Side-chain substitutions in a minibinder against a DUF4258 domain protein

The target, a DUF4258 domain-containing protein from Oceanobacillus: MATIMECKHVKECKRKAEIWQENQEKYSAIGQHELDDFLELYDDKKAAIKMDQHFEKRCVERAISTSDVTSILEFGWVIERNETLGNVSVVLLGFTGKPYKPLHVVYHIVSERKWVAVTAYRPISQPWKWSKNYDKRICFCVKDGEL

The starting binder, 72 residues long: QDRMEELARIQQLARRFDNAGDDPDGDELFENAMSFIRAFFRRYPDSGGSRPLEAVERLRKRLRRRYRRRRR

Modelled complex:
Amino acid sequence: MATIMECKHVKECKRKAEIWQENQEKYSAIGQHELDDFLELYDDKKAAIKMDQHFEKRCVERAISTSDVTSILEFGWVIERNETLGNVSVVLLGFTGKPYKPLHVVYHIVSERKWVAVTAYRPISQPWKWSKNYDKRICFCVKDGEL
Amino acid sequence: QDRMEELARIQQLARRFDNAGDDPDGDELFENAMSFIRAFFRRYPDSGGSRPLEAVERLRKRLRRRYRRRRR
């Protein structure tokens, strides 16, 4: 089985989740401030998001519309912020669709005026990875081949 | 769970208001969204530092601004 369907390392993931949540309490607040600033410019048409063709194709395959992606930007909030080698990404959570279901959208923050949509997915497809409200990461297992 | 379900409902109502544009139904959609937001804050009065509460506060301000611009 190439894709896991449950947490395989419950004790280790619990420990990682505690550390992760402590860090993300601060980091997601920073990301939220960045989103609030971006939205102010975005509403005035002085900032924009970019969705390339690869991202759009993936969204179609997952039945996620571009209006879903922009709705999460406008009405959602930041649940994670990560910075690696100067590259900043945020995970936004909101609700879209019929019926309204949680949706995660990941943006790279290129500048205060330009955000790039990187991926979008329904976290309910991997329910073991997320808390009940899909706002906290609780499993850190990676793909592990045919185990 | 109840809090996140109420947040989802508020976002749904806000989106419906936003999609209505200048439609006369927009006044009712706006009031419906505001009514749910008021109930949300009554049920969850501690707003400091909470991400979902901050999101609702931000949404309320944006909806009021959009409503005022449409009324003229």
């Amino acid at each position: 089985m190439a894709t896991i369907m449950e947490c395989k390392h419950v004790k280790e993931c619990k420990r990682k989740a505690e550390i992760w949540q402590e860090n993300q309490e601060k980091y997601s607040a920073i990301g939220q401030h960045e989103l609030d600033d971006f939205l102010e410019l975005y509403d005035d048409k002085k900032a924009a998001i970019k969705m390339d063709q690869h991202f759009e194709k993936r969204c179609v395959e997952r039945a996620i519309s571009t209006s879903d992606v922009t709705s999460i930007l406008e009405f959602g909030w930041v649940i994670e912020r990560n910075e690696t080698l100067g590259n900043v990404s945020v995970v936004l959570l909101g609700f879209t669709g019929k019926p309204y279901k949680p949706l995660h959208v990941v943006y790279h923050i290129v500048s205060e005026r330009k955000w790039v949509a990187v991926t979008a997915y329904r976290p309910i497809s991997q329910p073991w990875k997320w808390s009940k409200n899909y706002d906290k990461r609780i499993c850190f297992c990676v793909k592990d081949g045919e185990l | 769970q109840d809090r996140m379900e109420e947040l989802a409902r508020i976002q749904q109502l806000a989106r419906r208001f936003d999609n209505a544009g200048d439609d006369p139904d927009g006044d009712e959609l706006f009031e419906n969204a505001m009514s749910f937001i008021r109930a949300f804050f009554r049920r969850y009065p501690d707003s400091g530092g909470s991400r979902p509460l901050e999101a609702v506060e931000r949404l309320r301000k944006r909806l009021r601004r959009r409503y005022r611009r449409r009324r003229r």

The binder's first and third helices lie against the target's aromatic Phe75, Trp77 and Phe95, with the acidic Asp36, Asp43, Asp68 and Glu74 nearby. All structures and binding effects described here are computed, and none has been measured. Each trial makes substitutions in the binder and is compared with the baseline, the best design up to that point.

1. What does Leu7→Val do, at a first-helix position that rests on the target's Trp77? The predicted effect is positive, and Val7 enters the baseline. The shorter side chain still packs against Trp77. It may fit more comfortably, though the contacts do not show why.

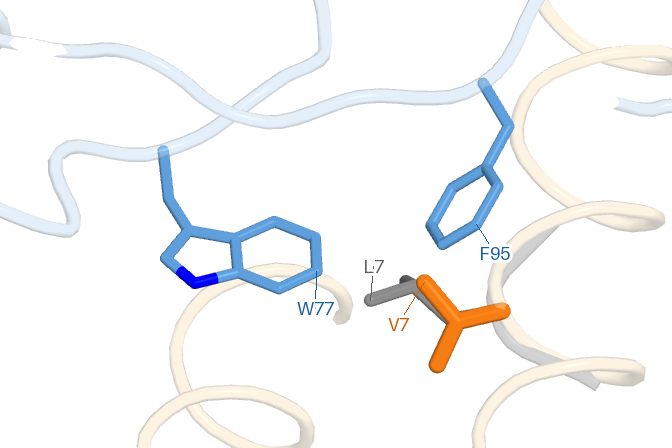
Leu7→Val beside target Trp77 and Phe95, with the old side chain gray, the new one orange and the target's residues blue. Each close-up shows one of several predicted models, with close polar atoms joined by dashes; the text counts only contacts that most of the models share.

2. Asp2 grazes the target's Lys132, while Asp18 lies against target Phe75 and close to Glu74. How do Asp2→Ser and Asp18→Thr fare together? The design is predicted to bind better, and both are kept. Ser2 has no steady contact, and Thr18 only brushes Glu74 and Phe75. Relief of the repulsion between Asp18 and Glu74 is a plausible reason, although neither substitution is tested alone.

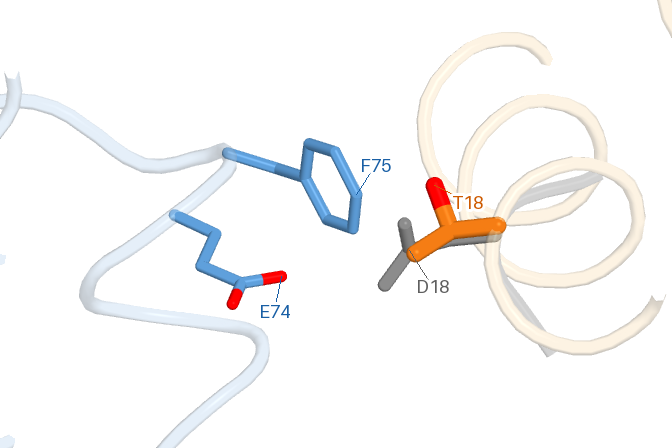
Asp18→Thr with target Glu74 and Phe75.

3. In the first helix, Ala8 packs on target Phe95 and Gln12 on target Tyr100. What follows from Ala8→Gly with Gln12→Tyr? The predicted effect is positive, so both join the baseline. Gly8 scarcely reaches Phe95, but the binder's Val7 now packs there. Tyr12 lies against target Lys98, whose long side chain suits an aromatic ring. The binder's Pro52 also gains contact with target Trp77. Either substitution could be responsible.

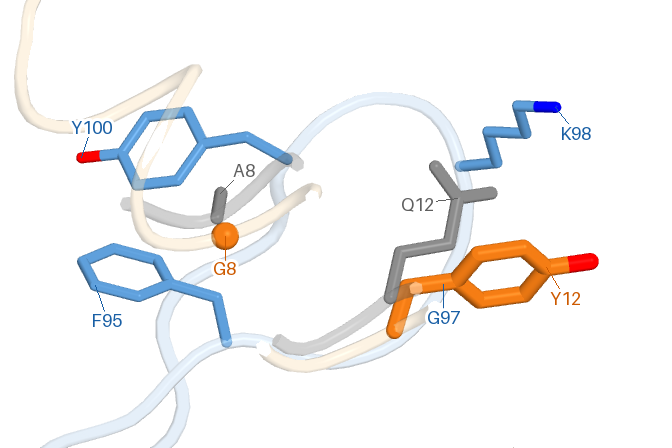
Gln12→Tyr and Ala8→Gly near target Phe95, Lys98 and Tyr100.

4. Gln11 hydrogen-bonds to the backbone of target Phe75 and Phe95 and packs against Phe75. What is the effect of Gln11→Met? The design is predicted to bind far worse, and Gln11 stays. The binder shifts, Met11 only skims target Trp77, and the binder's Met4 and Val7 come off that ring. Methionine is similar in size but lacks the amide, so those backbone hydrogen bonds probably hold the helix in position.

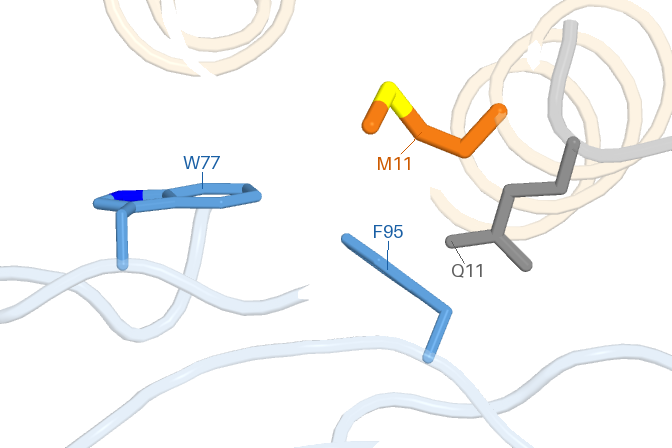
Gln11→Met near target Trp77 and Phe95, with the old binder laid onto the new pose.

5. Asn19 lightly touches target Ser67, and Arg65 does the same to target Glu40. What happens with Asn19→Glu and Arg65→Lys? The predicted effect is neutral, and the baseline stands. Glu19 hydrogen-bonds to Ser67, while Lys65 finds no steady partner. Both positions seem peripheral, and a hydrogen bond there may gain little over one to water.

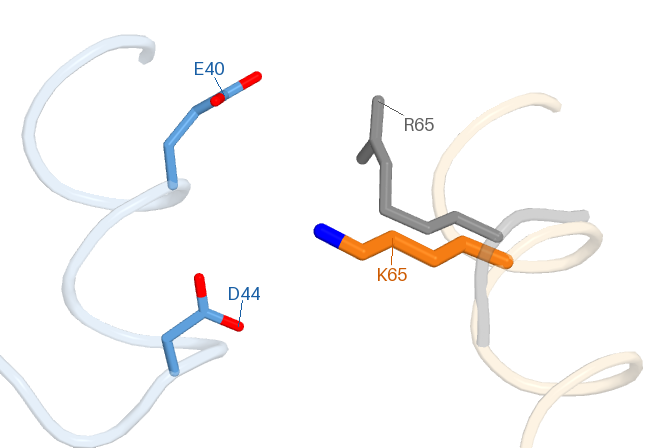
Arg65→Lys with target Glu40 and Asp44.

6. Glu5 packs on target Tyr100. Arg58, in the third helix, packs on and hydrogen-bonds to target Gln32 and forms a salt bridge with Asp36. How does Glu5→Ile with Arg58→Tyr compare? The predicted effect is strongly negative, and neither is kept. Ile5 makes no lasting contact. Tyr58 packs on Asp36 and hydrogen-bonds to its backbone but cannot pair with its charge. The binder's Arg15 also loses target Ser67 and Asp68. The lost salt bridges are likely costs, though the two substitutions cannot be separated.

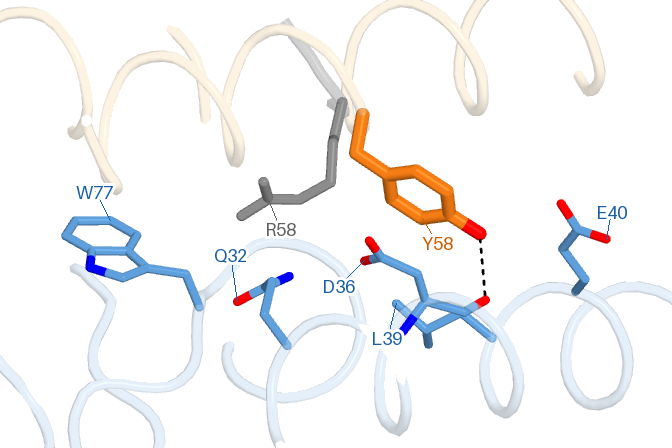
Arg58→Tyr among target Gln32, Asp36, Leu39 and Glu40.

7. The binder's Glu28, in the second helix, has no steady target contact. Arg51 hydrogen-bonds to target Ser28 and the Glu25 backbone, and packs on Ala29. What comes of Glu28→Arg and Arg51→Pro? Predicted binding is about the same, so the baseline holds. Arg28 also lacks a partner, and Pro51 merely grazes target Trp77. Arg51's contacts appear dispensable, and proline is often tolerated near the start of a helix.

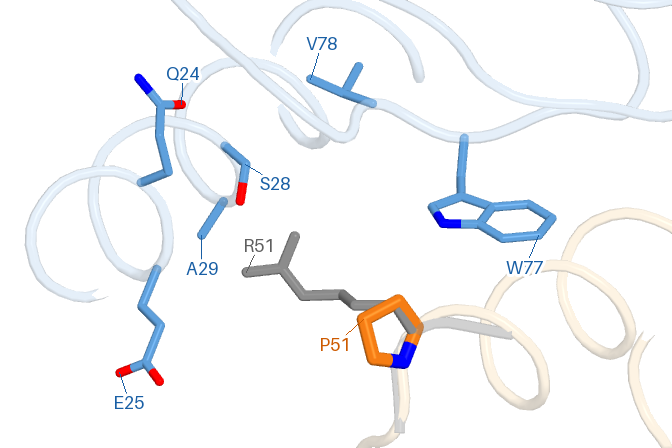
Arg51→Pro near target Glu25, Ser28, Ala29 and Trp77.

8. What if Asn19→Glu, at the residue that brushes target Ser67, is paired with Phe41→Leu, at a second-helix residue with no steady target contact? The predicted effect is neutral, and neither is adopted. Glu19 again hydrogen-bonds to Ser67, and Leu41 stays out of the interface. With two different companions, that added bond has brought no evident gain.

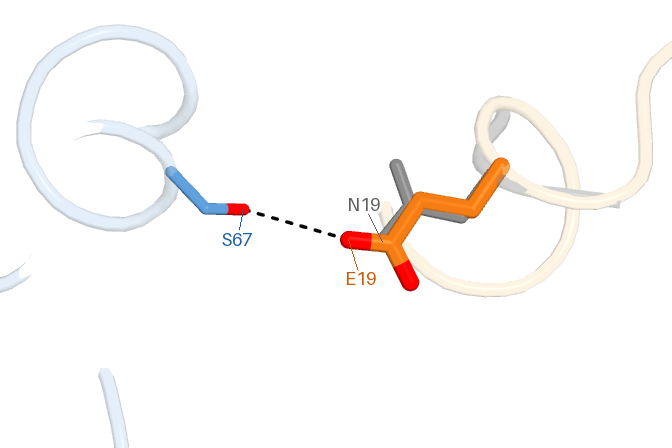
Asn19→Glu beside target Ser67.

9. Thr18 sits lightly against target Glu74 and Phe75, and Arg58 engages target Gln32 and Asp36. How do Thr18→Trp and Arg58→Asn perform? The design is predicted to bind worse and is set aside. Trp18 packs on target Asp43 and Phe75, and Asn58 hydrogen-bonds to Asp36, while the binder's Arg15 loses target Ser67. Like tyrosine, asparagine gives up the salt bridge and the Gln32 contacts, which suggests that position 58 needs a long, positive side chain. The bulk of Trp18 may also contribute.

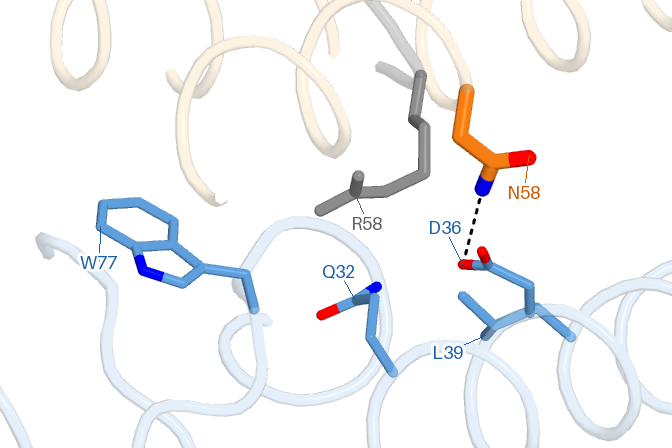
Arg58→Asn with target Gln32, Asp36, Leu39 and Trp77.

10. Gln11 bonds to the target backbone at Phe75 and Phe95, and Arg66 forms salt bridges with target Asp43 and Glu74. What do Gln11→Leu and Arg66→Glu do? The predicted effect is strongly negative, leaving the baseline unchanged. The binder has no reliable modelled placement, so new contacts cannot be read. Leucine cannot make the amide's hydrogen bonds, and Glu66 would face two like charges. Either could be enough.

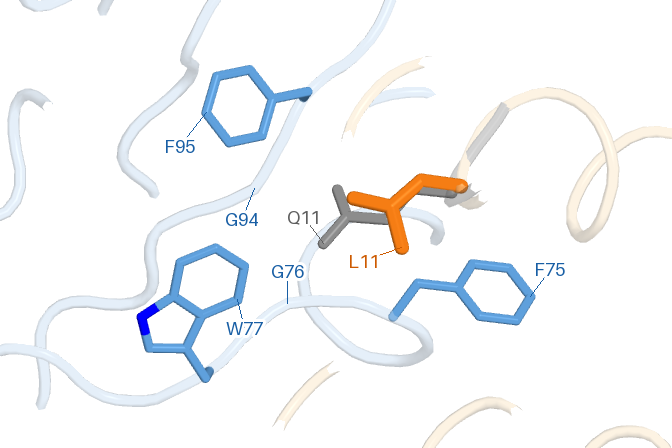
Gln11→Leu near target Phe75, Trp77 and Phe95.

11. Arg62 packs on target Leu39 and Glu74, pairs with Asp43 and hydrogen-bonds to the Glu74 backbone. What results from Arg62→Tyr together with Gln11→Phe, at the residue bonded to target Phe75 and Phe95? The design is predicted to bind far worse, and both are discarded. Its position on the target is too uncertain to describe. Phenylalanine, like methionine and leucine, lacks the amide, which fits the same explanation. Losing Arg62's charge may add to the damage.

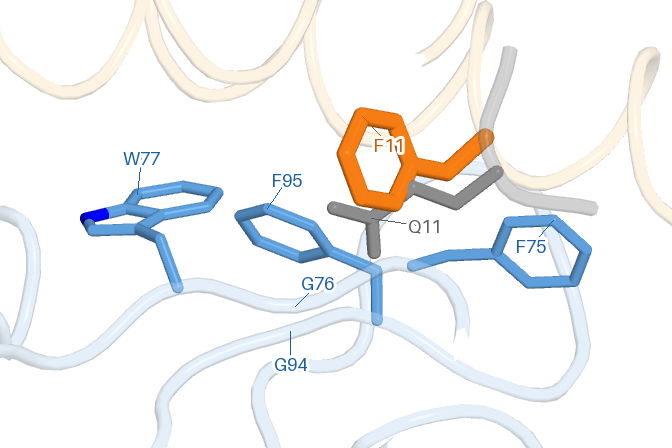
Gln11→Phe near target Phe75, Trp77 and Phe95.

12. Val7 packs on target Trp77 and Phe95, and Ala55 meets Trp77 from the third helix. What is the result of Val7→Ser with Ala55→Gly? The predicted effect is negative by a wide margin, so neither is retained. Ser7 reaches Trp77 but not Phe95, Gly55 hardly touches Trp77, and the binder's Met4 loses that ring. Together the substitutions probably strip away too much nonpolar cover, and glycine may also loosen the helix.

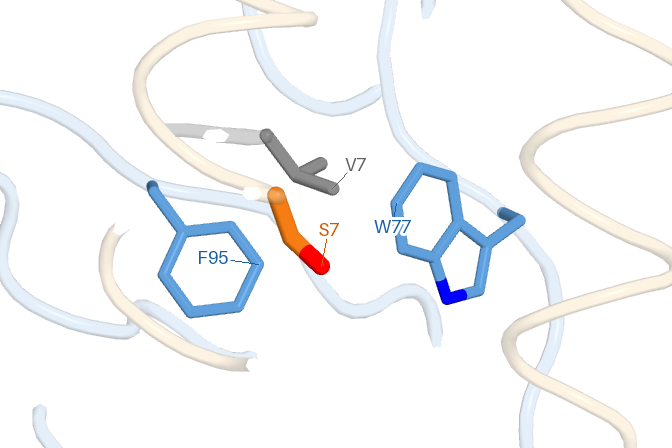
Val7→Ser beside target Trp77 and Phe95.

13. Pro52, early in the third helix, packs against target Trp77. How does Pro52→Gly affect the design? It is predicted to bind far worse, and Pro52 remains. Gly52 makes only faint contact with the ring, and the binder's Leu63 loses target Phe75. Removing the side chain and freeing the backbone likely unsettles the way this helix sits.

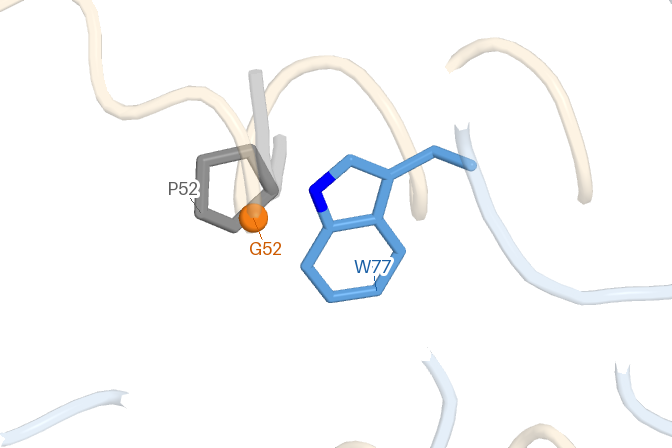
Pro52→Gly beside target Trp77.

14. What about Arg51→Lys with Pro52→Asp, where Arg51 touches target Glu25, Ser28 and Ala29, and Pro52 lies on Trp77? The predicted effect is neutral, and the baseline is unchanged. Lys51 keeps the hydrogen bond to Ser28, and both new residues pack on Trp77. Proline itself is therefore not essential in this pairing. What seems to matter is having a side chain against the ring.

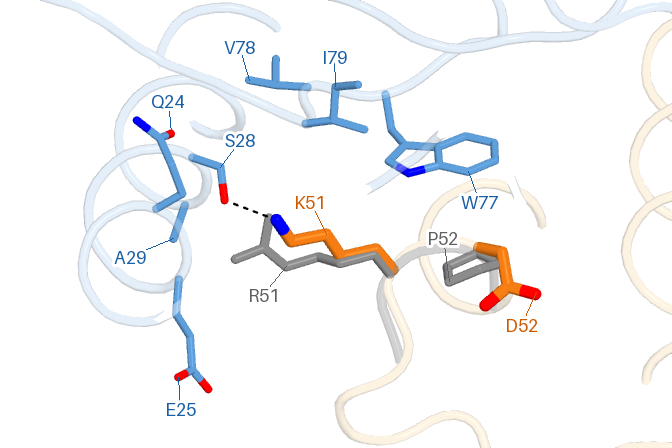
Arg51→Lys and Pro52→Asp near target Glu25, Ser28, Ala29 and Trp77.

15. Ala14 packs on target Phe75, and Arg69 forms a salt bridge with target Asp44. How do Ala14→Val and Arg69→Asn turn out? The design is predicted to bind worse, and neither goes forward. Val14 still meets Phe75, but the binder's Leu63 no longer does, and Asn69 has no steady partner. Crowding at Phe75 or the lost charge pair could explain it, even though the binder's Arg65 picks up a salt bridge to target Asp43.

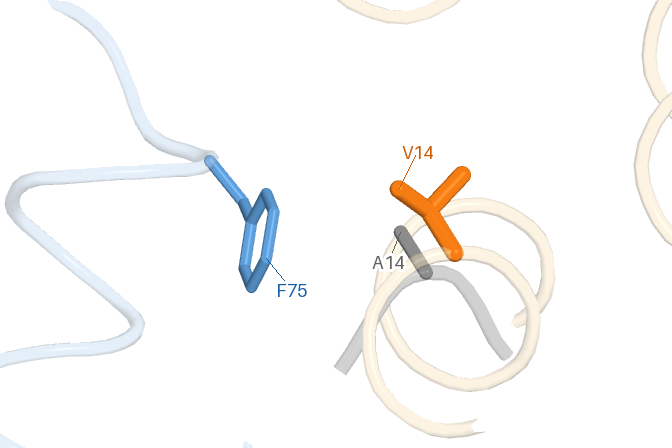
Ala14→Val beside target Phe75.

16. Arg15 hydrogen-bonds to target Ser67, pairs with Asp68 and packs on both and on Ser71, while Ala55 lies on target Trp77. What do Arg15→Met and Ala55→Val bring? The predicted effect is negative, so the baseline stays. Met15 packs on target Thr96 instead. Val55 keeps Trp77, but the binder's Met4 and Val7 lose target Phe95. Giving up Arg15's polar contacts is a likely cost, and the larger valine may also displace the binder.

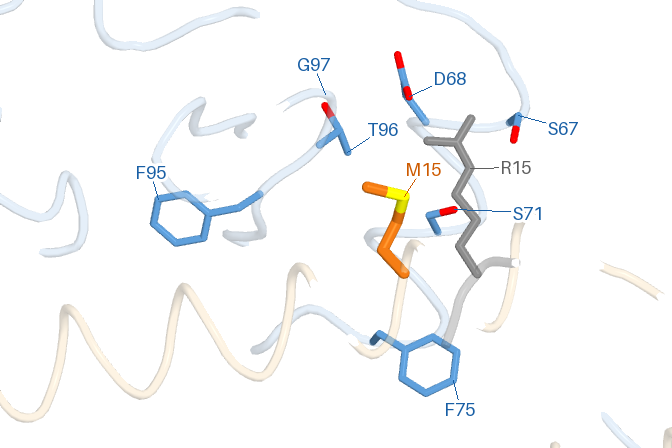
Arg15→Met among target Ser67, Asp68, Ser71 and Thr96.

17. Ser2, near the binder's N-terminus, has no steady target contact. What does Ser2→Thr do? Predicted binding is essentially unchanged, and Ser2 is retained. Thr2 has no partner either, so the extra methyl probably has nothing to act on.

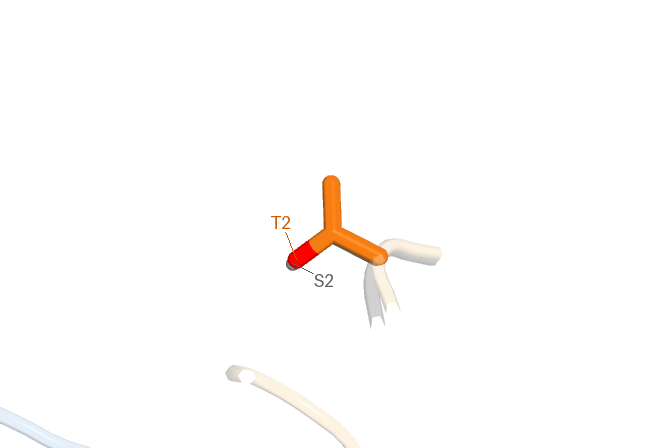
Ser2→Thr, with no target residue close enough to be drawn.

The best design comes from trial 3 and carries Asp2→Ser, Leu7→Val, Ala8→Gly, Gln12→Tyr and Asp18→Thr. It is predicted to bind far better than the starting binder, with a confidently modelled interface.

Its sequence: QSRMEEVGRIQYLARRFTNAGDDPDGDELFENAMSFIRAFFRRYPDSGGSRPLEAVERLRKRLRRRYRRRRR

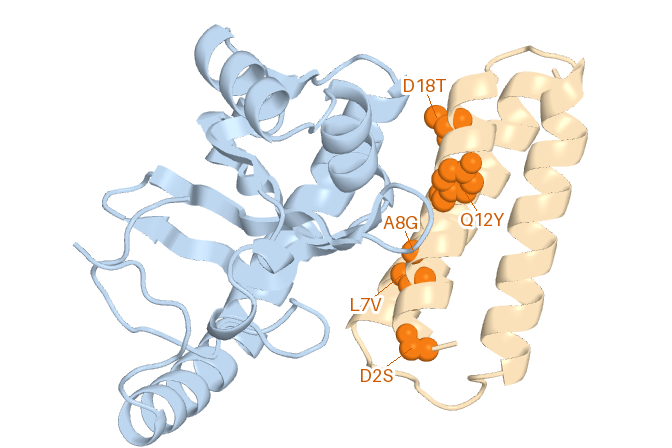
The whole final complex, with the target pale blue, the binder pale orange and the side chains that differ from the start as orange spheres.

Against this target, the predictions favor a glutamine at binder position 11, bonded to the backbone of target Phe75 and Phe95. Around it they favor close, mostly nonpolar packing: the binder's Met4 and Val7 on target Trp77 and Phe95, Ala55 and a side chain at 52 on Trp77, and Ala14, Leu59 and Leu63 on Phe75. The binder's Tyr12 on target Lys98 accompanies a predicted gain.

The predictions also favor arginines facing the target's acids: binder position 15 toward Asp68, 58 toward Asp36, 62 and 66 toward Asp43 and Glu74, and 69 toward Asp44. Each is tested only alongside another substitution, so their individual worth is uncertain. Binder position 18 appears to suit a small, uncharged residue, while 19, 51 and 65 tolerate the changes tried.

The predictions argue most directly against a hydrophobic residue at binder position 11 or glycine at 52. Less directly, they argue against thinning the cover on target Trp77, enlarging the binder's Ala14 or Ala55, or placing negative charge beside target Glu74.